The target is a DUF6883 domain-containing protein from Cytophagales.

Target sequence: MLRIDGKVIIESRKITEYLLIWKAESDKSAFLQRLGYSLDNWQELEADIRYIIAEGSAIYSRPAPFGGDLYQVKGTLRNFGVITVWLYLAEPTSWRFVTLFPQKS

Starting nanobody, numbered sequentially along the chain: EVQLLESGGGEVQPGGSLRLSCAASGFTFSSSLMSWYRQAPGKQREWVSVIDSRGRTDYAESVKGRFTISRDNAKNTLYLQMSSLRAEDTAVYYCVRPNDPYLIFYHDSNDYWGQGTLVTVKP

Here is the predicted structure of the unmutated complex.
Amino acid sequence: MLRIDGKVIIESRKITEYLLIWKAESDKSAFLQRLGYSLDNWQELEADIRYIIAEGSAIYSRPAPFGGDLYQVKGTLRNFGVITVWLYLAEPTSWRFVTLFPQKS
Amino acid sequence: EVQLLESGGGEVQPGGSLRLSCAASGFTFSSSLMSWYRQAPGKQREWVSVIDSRGRTDYAESVKGRFTISRDNAKNTLYLQMSSLRAEDTAVYYCVRPNDPYLIFYHDSNDYWGQGTLVTVKP
């Protein structure tokens, strides 16, 4: 079981310019809005994503382009199941948020 | 406005070669990450290859050693040289400007996509 340690990076633009911005295909903003997240409270979404990686186990997925590895961490946002995707770099150890999507039940 | 226009698709025999081109405009091509994706009939879009502004490249395992991505920054053009083509390479190939190299597997970033060019490898 891989425990998350080291630096955790969630770029604010991933939340404010990607997750919470409506788009015609692969939109994330509609389901996040139903959970109560918006541009007005985007820091709450960041905090909830940080909680997922702090509490969850990282499951290996695949090699990342240009080095590093991609891992998935399951968790919940406001009682809704999600899978979060993270880039892991070993030297120095860091975890960078990539994306999330609903966990199918 | 961002435009990506693919060309060079067509029909080819197994073992054959094709070179795809993508003419880019509406952004600073020389500083941009560029990628190729493909979509076979009835399947999800899949990442093929990526090249960054410094010329570093990476490839999906299924195409390594057979496909070569390259760029010509003076001509604002992205290329994909395909060799040793197989039936499973039949797909629409898309030129893509991804915003994030780590989203390329998930098809859900604020990417710009071309219209696609069809490659058919005859059975």

All structures and outcomes below reflect how a computational model sees the interface, and none is a laboratory measurement.

The first mutant of the starting nanobody, our initial reference, is Pro101Tyr/Phe105Asp in CDR3. Pro101 rests on target Phe66, and Phe105 on target Arg62, Pro65 and Leu70. The calculation strongly disfavors the pair. No reliable binding geometry emerges, though a charge beside proline and leucine could be costly.

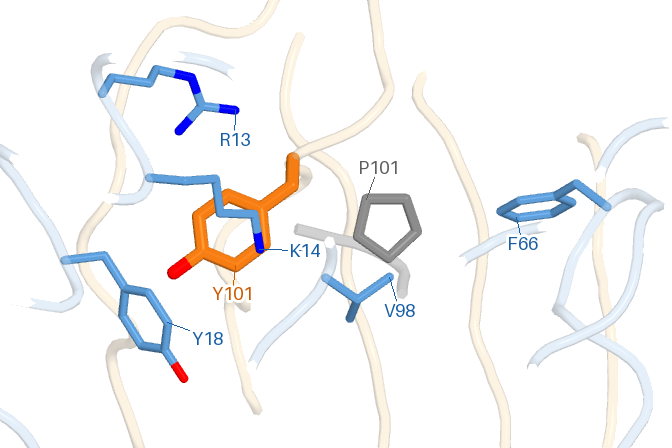
Pro101Tyr overlaid on the reference pose near target Lys14, Tyr18 and Phe66, with the old side chain gray, the new one orange and target residues blue. In every panel, a dashed line is a polar contact in that particular model; the text follows the consensus of the predictions, so the two can differ.

Asp58Ile/Phe105His changes the same phenylalanine along with CDR2 Asp58, which touches target Pro65 and hydrogen-bonds to the backbone of target Phe66. Predicted binding is reduced. The modelled complex is too uncertain to implicate either replacement.

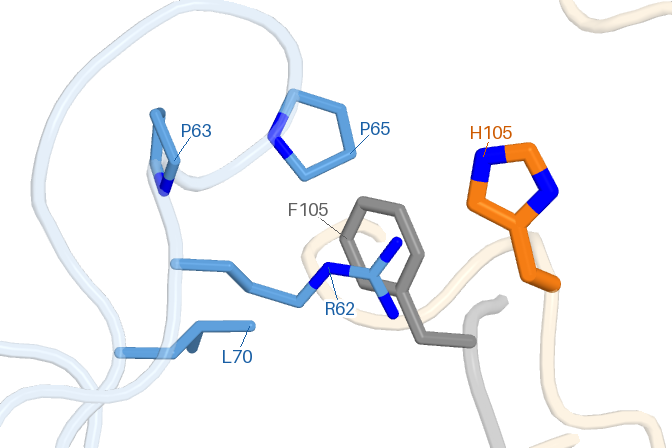
Phe105His beside target Arg62, Pro65 and Leu70.

In Asp52Leu/Arg56Lys/Leu103Ile/Asp108Pro, the original CDR2 residues both contact target Phe66, and Leu103 lies against target Tyr18, Val98 and Thr99. Asp108 hydrogen-bonds to target Tyr18, Lys23 and Thr99 and forms a salt bridge with target Lys28. The set is predicted to be highly deleterious. The nanobody cannot be placed with confidence, and loss of the aspartate's polar network is one possible cause.

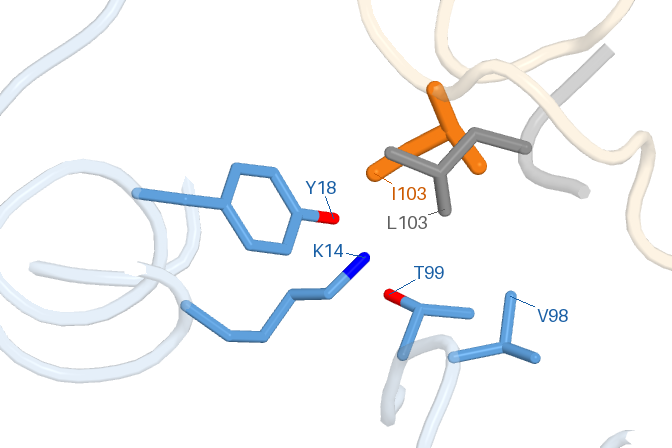
Leu103Ile near target Tyr18, Val98 and Thr99.

Asp100Trp/Leu103Ala/Phe105Tyr/Ser109Tyr alters the packing residues Leu103 and Phe105, the salt bridge from Asp100 to target Lys14, and a serine that grazes target Lys23. Predicted binding is greatly reduced. Without a dependable pose, the effects of lost charge and redistributed bulk cannot be separated.

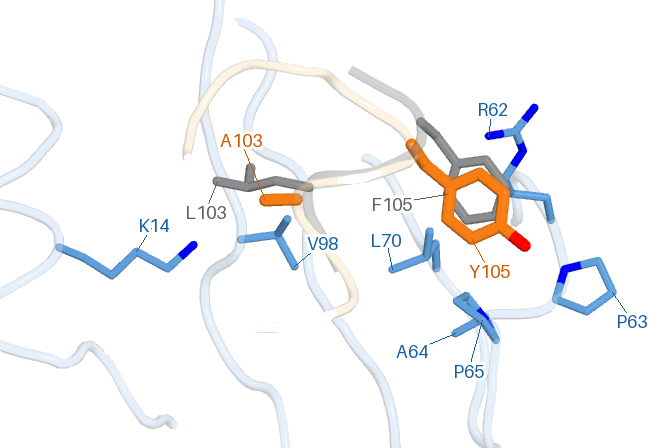
Phe105Tyr and Leu103Ala with target Lys14, Arg62, Pro65 and Val98.

Asp52Trp/Leu103Trp replaces one residue touching target Phe66 and another touching target Tyr18, Val98 and Thr99. This mutant is predicted to be very harmful. Its placement is unresolved, but two bulky indole rings may be hard to accommodate.

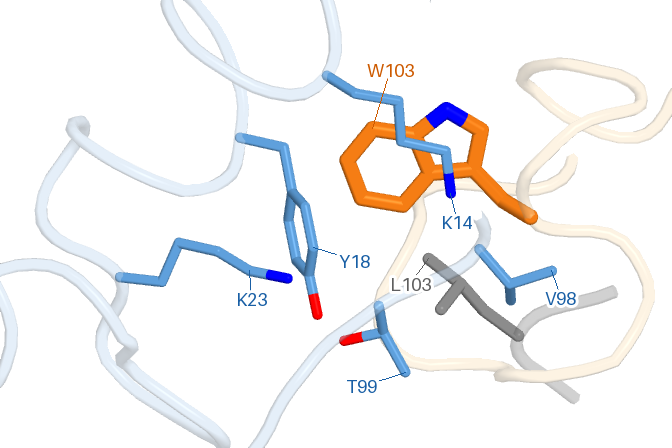
Leu103Trp among target Lys14, Tyr18, Val98 and Thr99.

Leu33Tyr/Pro101Ala/Phe105Met/Tyr106Pro changes Phe105, two neighbors of target Phe66 (CDR1 Leu33 and CDR3 Pro101), and Tyr106, which covers target Val85, Thr99 and Phe101. It is strongly disfavored by the calculation. No trustworthy complex results. Proline at 106 removes an aromatic surface and might also distort the loop.

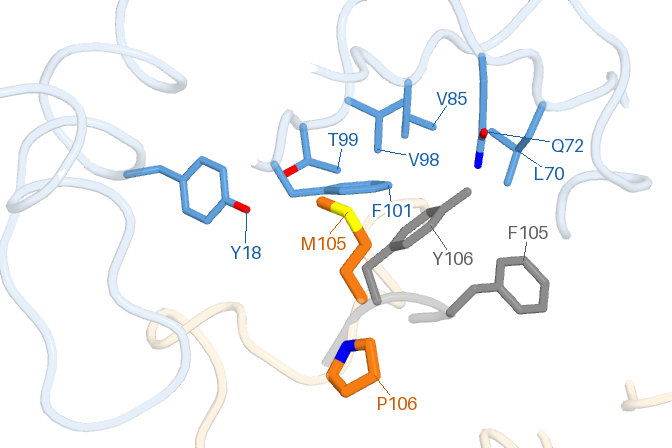
Phe105Met and Tyr106Pro overlaid on the reference pose near target Leu70, Val85, Thr99 and Phe101.

Tyr106Gln/Asp108Leu exchanges that same tyrosine and the aspartate paired with target Lys28. The predicted effect is severely deleterious. The new contacts are uncertain, but a polar side chain on a largely nonpolar patch and a hydrocarbon beside lysines are both plausible mismatches.

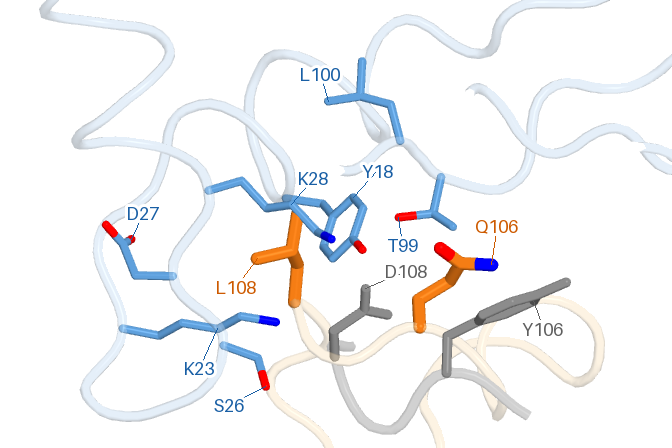
Tyr106Gln and Asp108Leu overlaid on the reference pose near target Tyr18, Lys23, Lys28 and Thr99.

Asn99Phe/Asn110Phe replaces two CDR3 asparagines that have no consistent target contact. Predicted binding is improved, and the mutant becomes the reference. Phe99 settles against the helical target residues Arg13, Lys14, Glu17 and Tyr18, while Phe110 only brushes target Glu25. Binder Ser109 takes over from Asp108 in hydrogen-bonding to target Tyr18. The gain may come from an aromatic ring covering the tyrosine and the aliphatic stems of its charged neighbors, although neither replacement is tested alone.

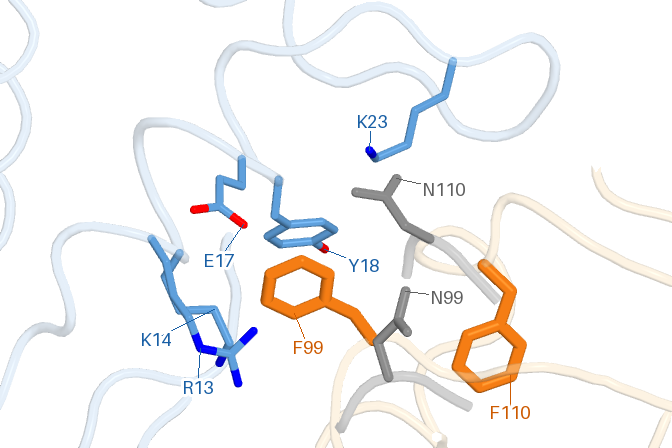
Asn99Phe and Asn110Phe with target Arg13, Lys14, Glu17 and Tyr18.

Asp58Ser/Phe99Gln/Leu103Glu/Phe105Tyr changes that helix-facing ring, the packing residues Leu103 and Phe105, and Asp58, now only lightly touching target Pro65 and Phe66. The calculation disfavors it. Ser58 hydrogen-bonds to the backbone of target Pro65, Glu103 bonds to target Tyr18, and Tyr105 keeps its predecessor's contacts. Gln99, however, leaves the helix, a loss that the new hydrogen bonds may not offset.

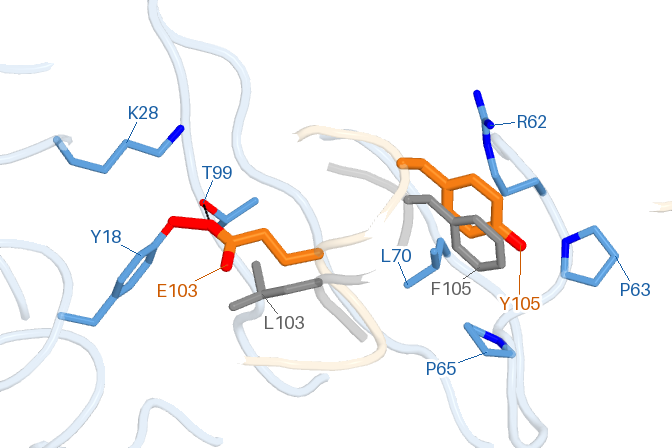
Phe105Tyr and Leu103Glu near target Tyr18, Arg62, Pro65 and Thr99.

In Asp58Ile/Pro98Leu/Tyr102Asn/Asp111Gly, Asp58 changes together with three CDR3 residues. Pro98 has no stable target partner, Tyr102 lies on target Ala64, Leu87 and Val98, and Asp111 forms a salt bridge with target Lys23. The combination is predicted to be highly beneficial, and all four replacements enter the reference. Ile58 fits against target Pro65 and Phe66, and Asn102 against target Leu70 and Val98, while Leu98 and Gly111 make no lasting contact. Phe110 now covers the helical patch, where Phe99 retains only target Arg13, and framework Gln39 hydrogen-bonds to target Glu25. Better nonpolar packing at 58 and a rearranged CDR3 may both contribute.

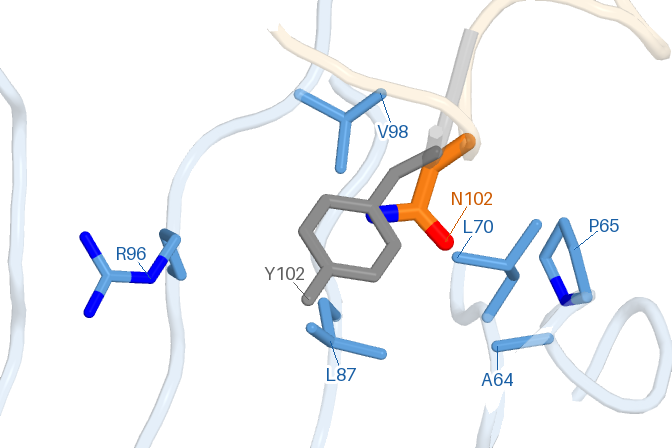
Tyr102Asn among target Ala64, Leu70, Leu87 and Val98.

Leu103Glu/Ser109Gly replaces the leucine on target Tyr18, Val98 and Thr99 and a serine joined to target Lys23 by a backbone hydrogen bond. Predicted binding is essentially unchanged, and the reference is kept. Glu103 forms a salt bridge with target Lys14, and Gly109 disengages. The new ion pair, with added packing by binder Asn102 and Tyr106, may balance what is lost.

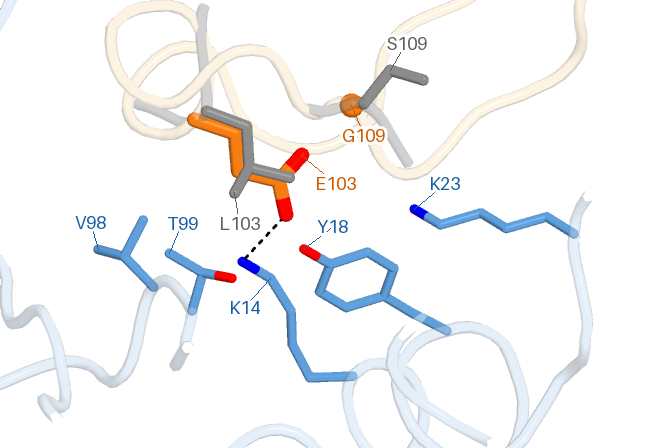
Leu103Glu and Ser109Gly with target Lys14, Tyr18 and Lys23.

Asp52Thr/Phe110Asn alters a contact with target Phe66 and the ring lying on target Arg13, Lys14, Glu17 and Tyr18. It is predicted to be harmful. Thr52 still meets target Phe66, whereas Asn110 touches target Tyr18 and Lys28. Binder Phe99 reclaims part of the helical patch, perhaps too little to make up for the missing ring.

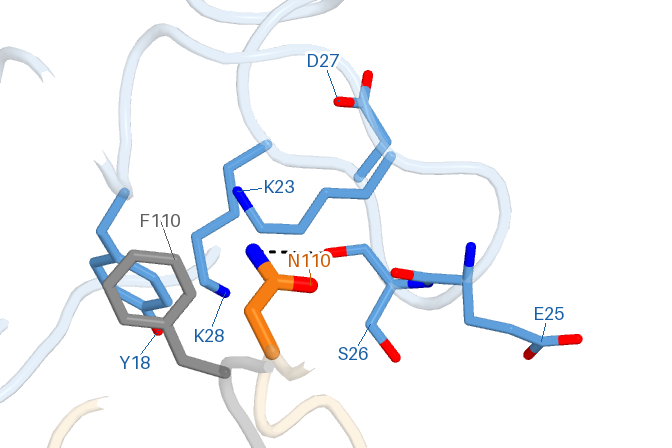
Phe110Asn near target Tyr18, Lys23 and Lys28, with the reference binder overlaid on the new pose.

Ile58Ala/Ser109Glu/Phe110Asn/Gly111Asp involves the same ring, the isoleucine on target Pro65 and Phe66, the serine bonded to target Lys23, and a glycine without a partner. Predicted binding is reduced. Ala58 keeps both contacts, but none of binder residues 109 to 111 engages the target steadily, suggesting that this end of CDR3 has lost its hold.

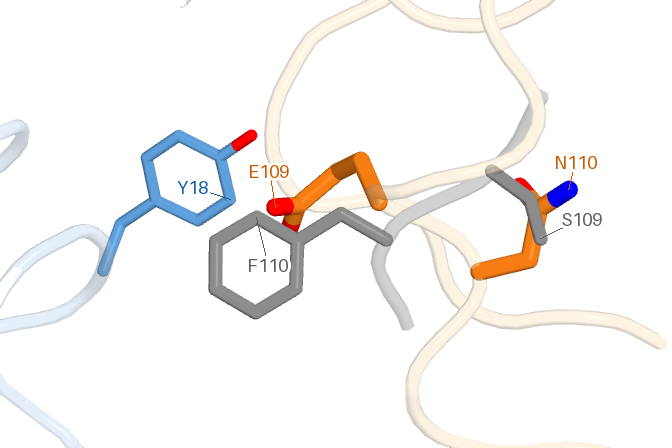
Phe110Asn and Ser109Glu near target Tyr18, with the reference binder overlaid on the new pose.

Ile104Leu/Phe105His changes adjacent CDR3 residues that both touch target Pro65, with Phe105 also against target Arg62. The calculation favors this mutant, which becomes the reference. His105 both packs against and hydrogen-bonds to target Arg62, while Leu104 has no persistent contact. The new bond may outweigh the losses, including the salt bridge from binder Asp108 to target Lys28. Histidine was also present in the disfavored Asp58Ile/Phe105His, so any benefit probably depends on the surrounding loop.

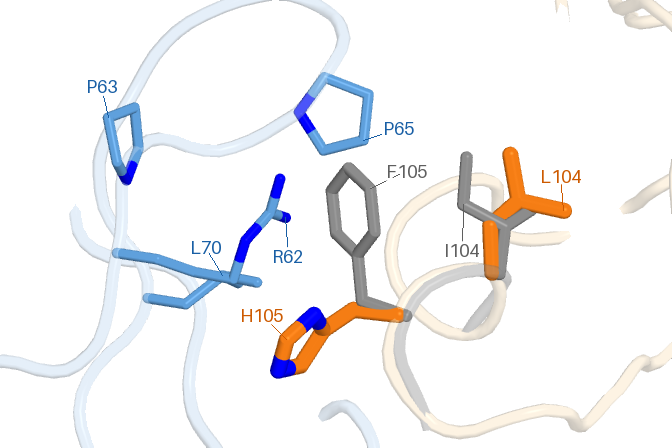
Phe105His and Ile104Leu beside target Arg62, Pro65 and Leu70.

Arg56Gly/Asp108Asn replaces an arginine on target Phe66 and an aspartate that now hydrogen-bonds to target Tyr18, touches target Ser26 and pairs with target Lys23. Predicted binding is sharply reduced. Gly56 loses contact, Asn108 keeps only packing against target Tyr18, and binder Ser109 loses its backbone bond. Since asparagine is similar in size to aspartate, the charge may matter, though removal of the arginine could also be responsible.

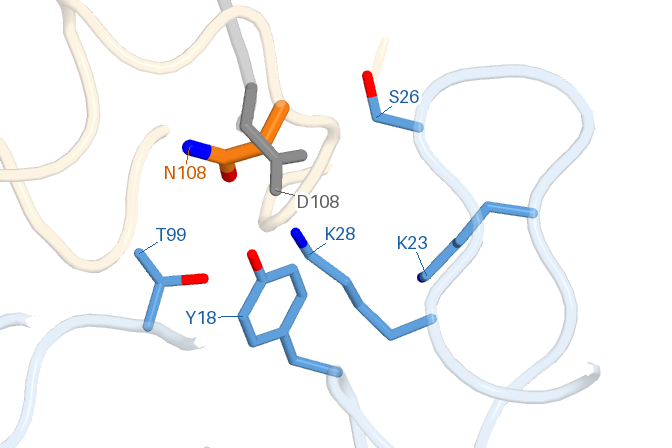
Asp108Asn among target Tyr18, Lys23, Ser26 and Lys28.

Leu104Val/His105Tyr/Ser109Asp/Phe110Asn changes the unengaged Leu104 and the partners of target Arg62, Lys23 and the helical patch. The set is predicted to be very harmful. Val104 remains unengaged, and Tyr105 spreads over target Arg62, Pro65 and Leu70 without the hydrogen bond. Asp109 and Asn110 make only glancing contacts. Broader packing at 105 apparently cannot compensate for these losses.

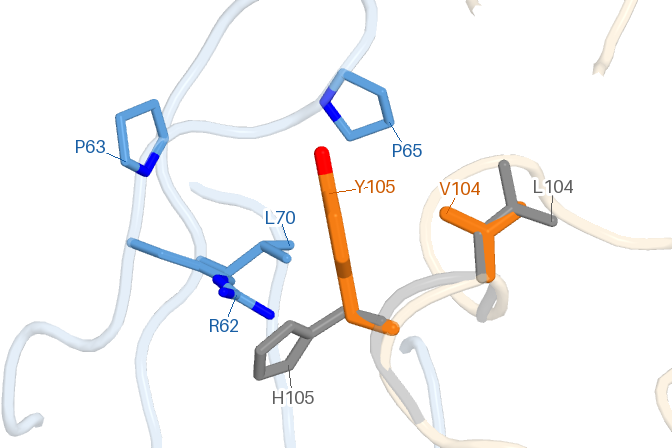
His105Tyr and Leu104Val near target Arg62, Pro65 and Leu70.

Pro101Trp/Asn102Phe enlarges the proline on target Phe66 and the asparagine on target Leu70 and Val98. The pair is heavily disfavored by the calculation. Trp101 stays on target Phe66, and Phe102 adds target Ala64, Pro65 and Leu87. However, binder Val50 and Asp52 lose target Phe66, and His105 loses its hydrogen bond, so the added bulk may displace neighboring contacts.

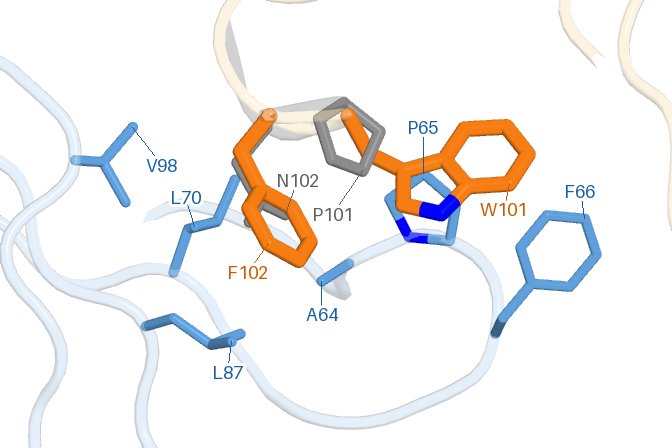
Asn102Phe and Pro101Trp with target Ala64, Pro65, Phe66 and Leu87.

Ser109Met/Phe110Leu replaces the serine bonded to target Lys23 and the ring on the target helix. The result is predicted to be strongly deleterious. Met109 finds no steady partner, and Leu110 reaches target Tyr18 and Lys23 but not Arg13, Lys14 or Glu17. Hydrophobic character alone seems insufficient in this segment.

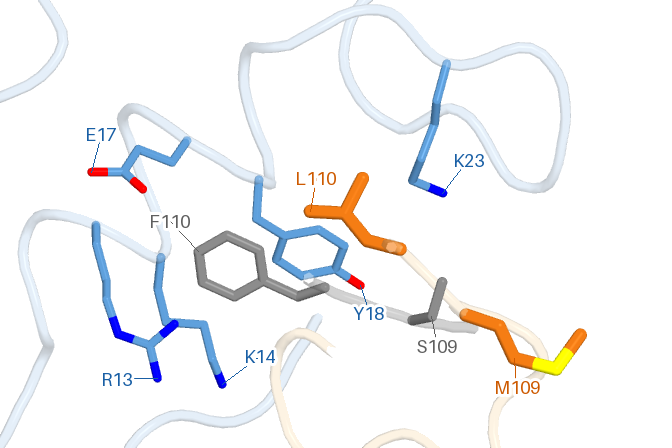
Phe110Leu and Ser109Met near target Arg13, Lys14, Glu17, Tyr18 and Lys23.

The best design overall is Asp58Ile/Pro98Leu/Asn99Phe/Tyr102Asn/Ile104Leu/Phe105His/Asn110Phe/Asp111Gly. The calculation strongly favors it over the starting nanobody and models its interface with confidence.

Final sequence: EVQLLESGGGEVQPGGSLRLSCAASGFTFSSSLMSWYRQAPGKQREWVSVIDSRGRTIYAESVKGRFTISRDNAKNTLYLQMSSLRAEDTAVYYCVRLFDPNLLHYHDSFGYWGQGTLVTVKP

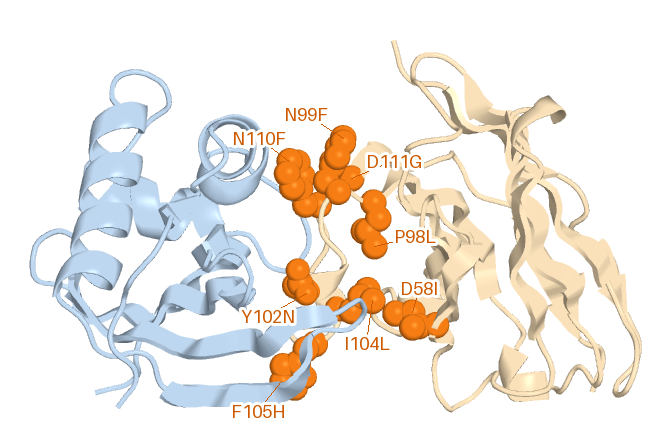
The whole final complex, with the target pale blue, the binder pale orange and side chains that differ from the start as orange spheres.

The predictions favor a binder whose CDR3 carries most of the interface, while Val50, Asp52, Arg56 and Ile58 of CDR2 join Pro101 around target Phe66 and framework Arg45 pairs with target Glu25. They favor an aromatic ring over target Arg13, Lys14, Glu17 and Tyr18, supplied by Phe110 with Phe99 at the edge, and another, Tyr106, over target Val85, Thr99 and Phe101. The preferred polar contacts are acidic Asp100 and Asp108 facing target Lys14 and Lys23, a backbone bond from the small Ser109 to target Lys23 and, in the final loop, a hydrogen-bonding His105 at target Arg62. At binder position 103, leucine packs on target Tyr18, Val98 and Thr99, although glutamate can be tolerated when it reaches target Lys14.

The predictions disfavor mutants that lose the ring at binder position 106 or 110, remove the charge at 108, or put large aromatics at 52 or 101 beside target Phe66. Because every mutant combines replacements, these preferences for individual positions remain inferences.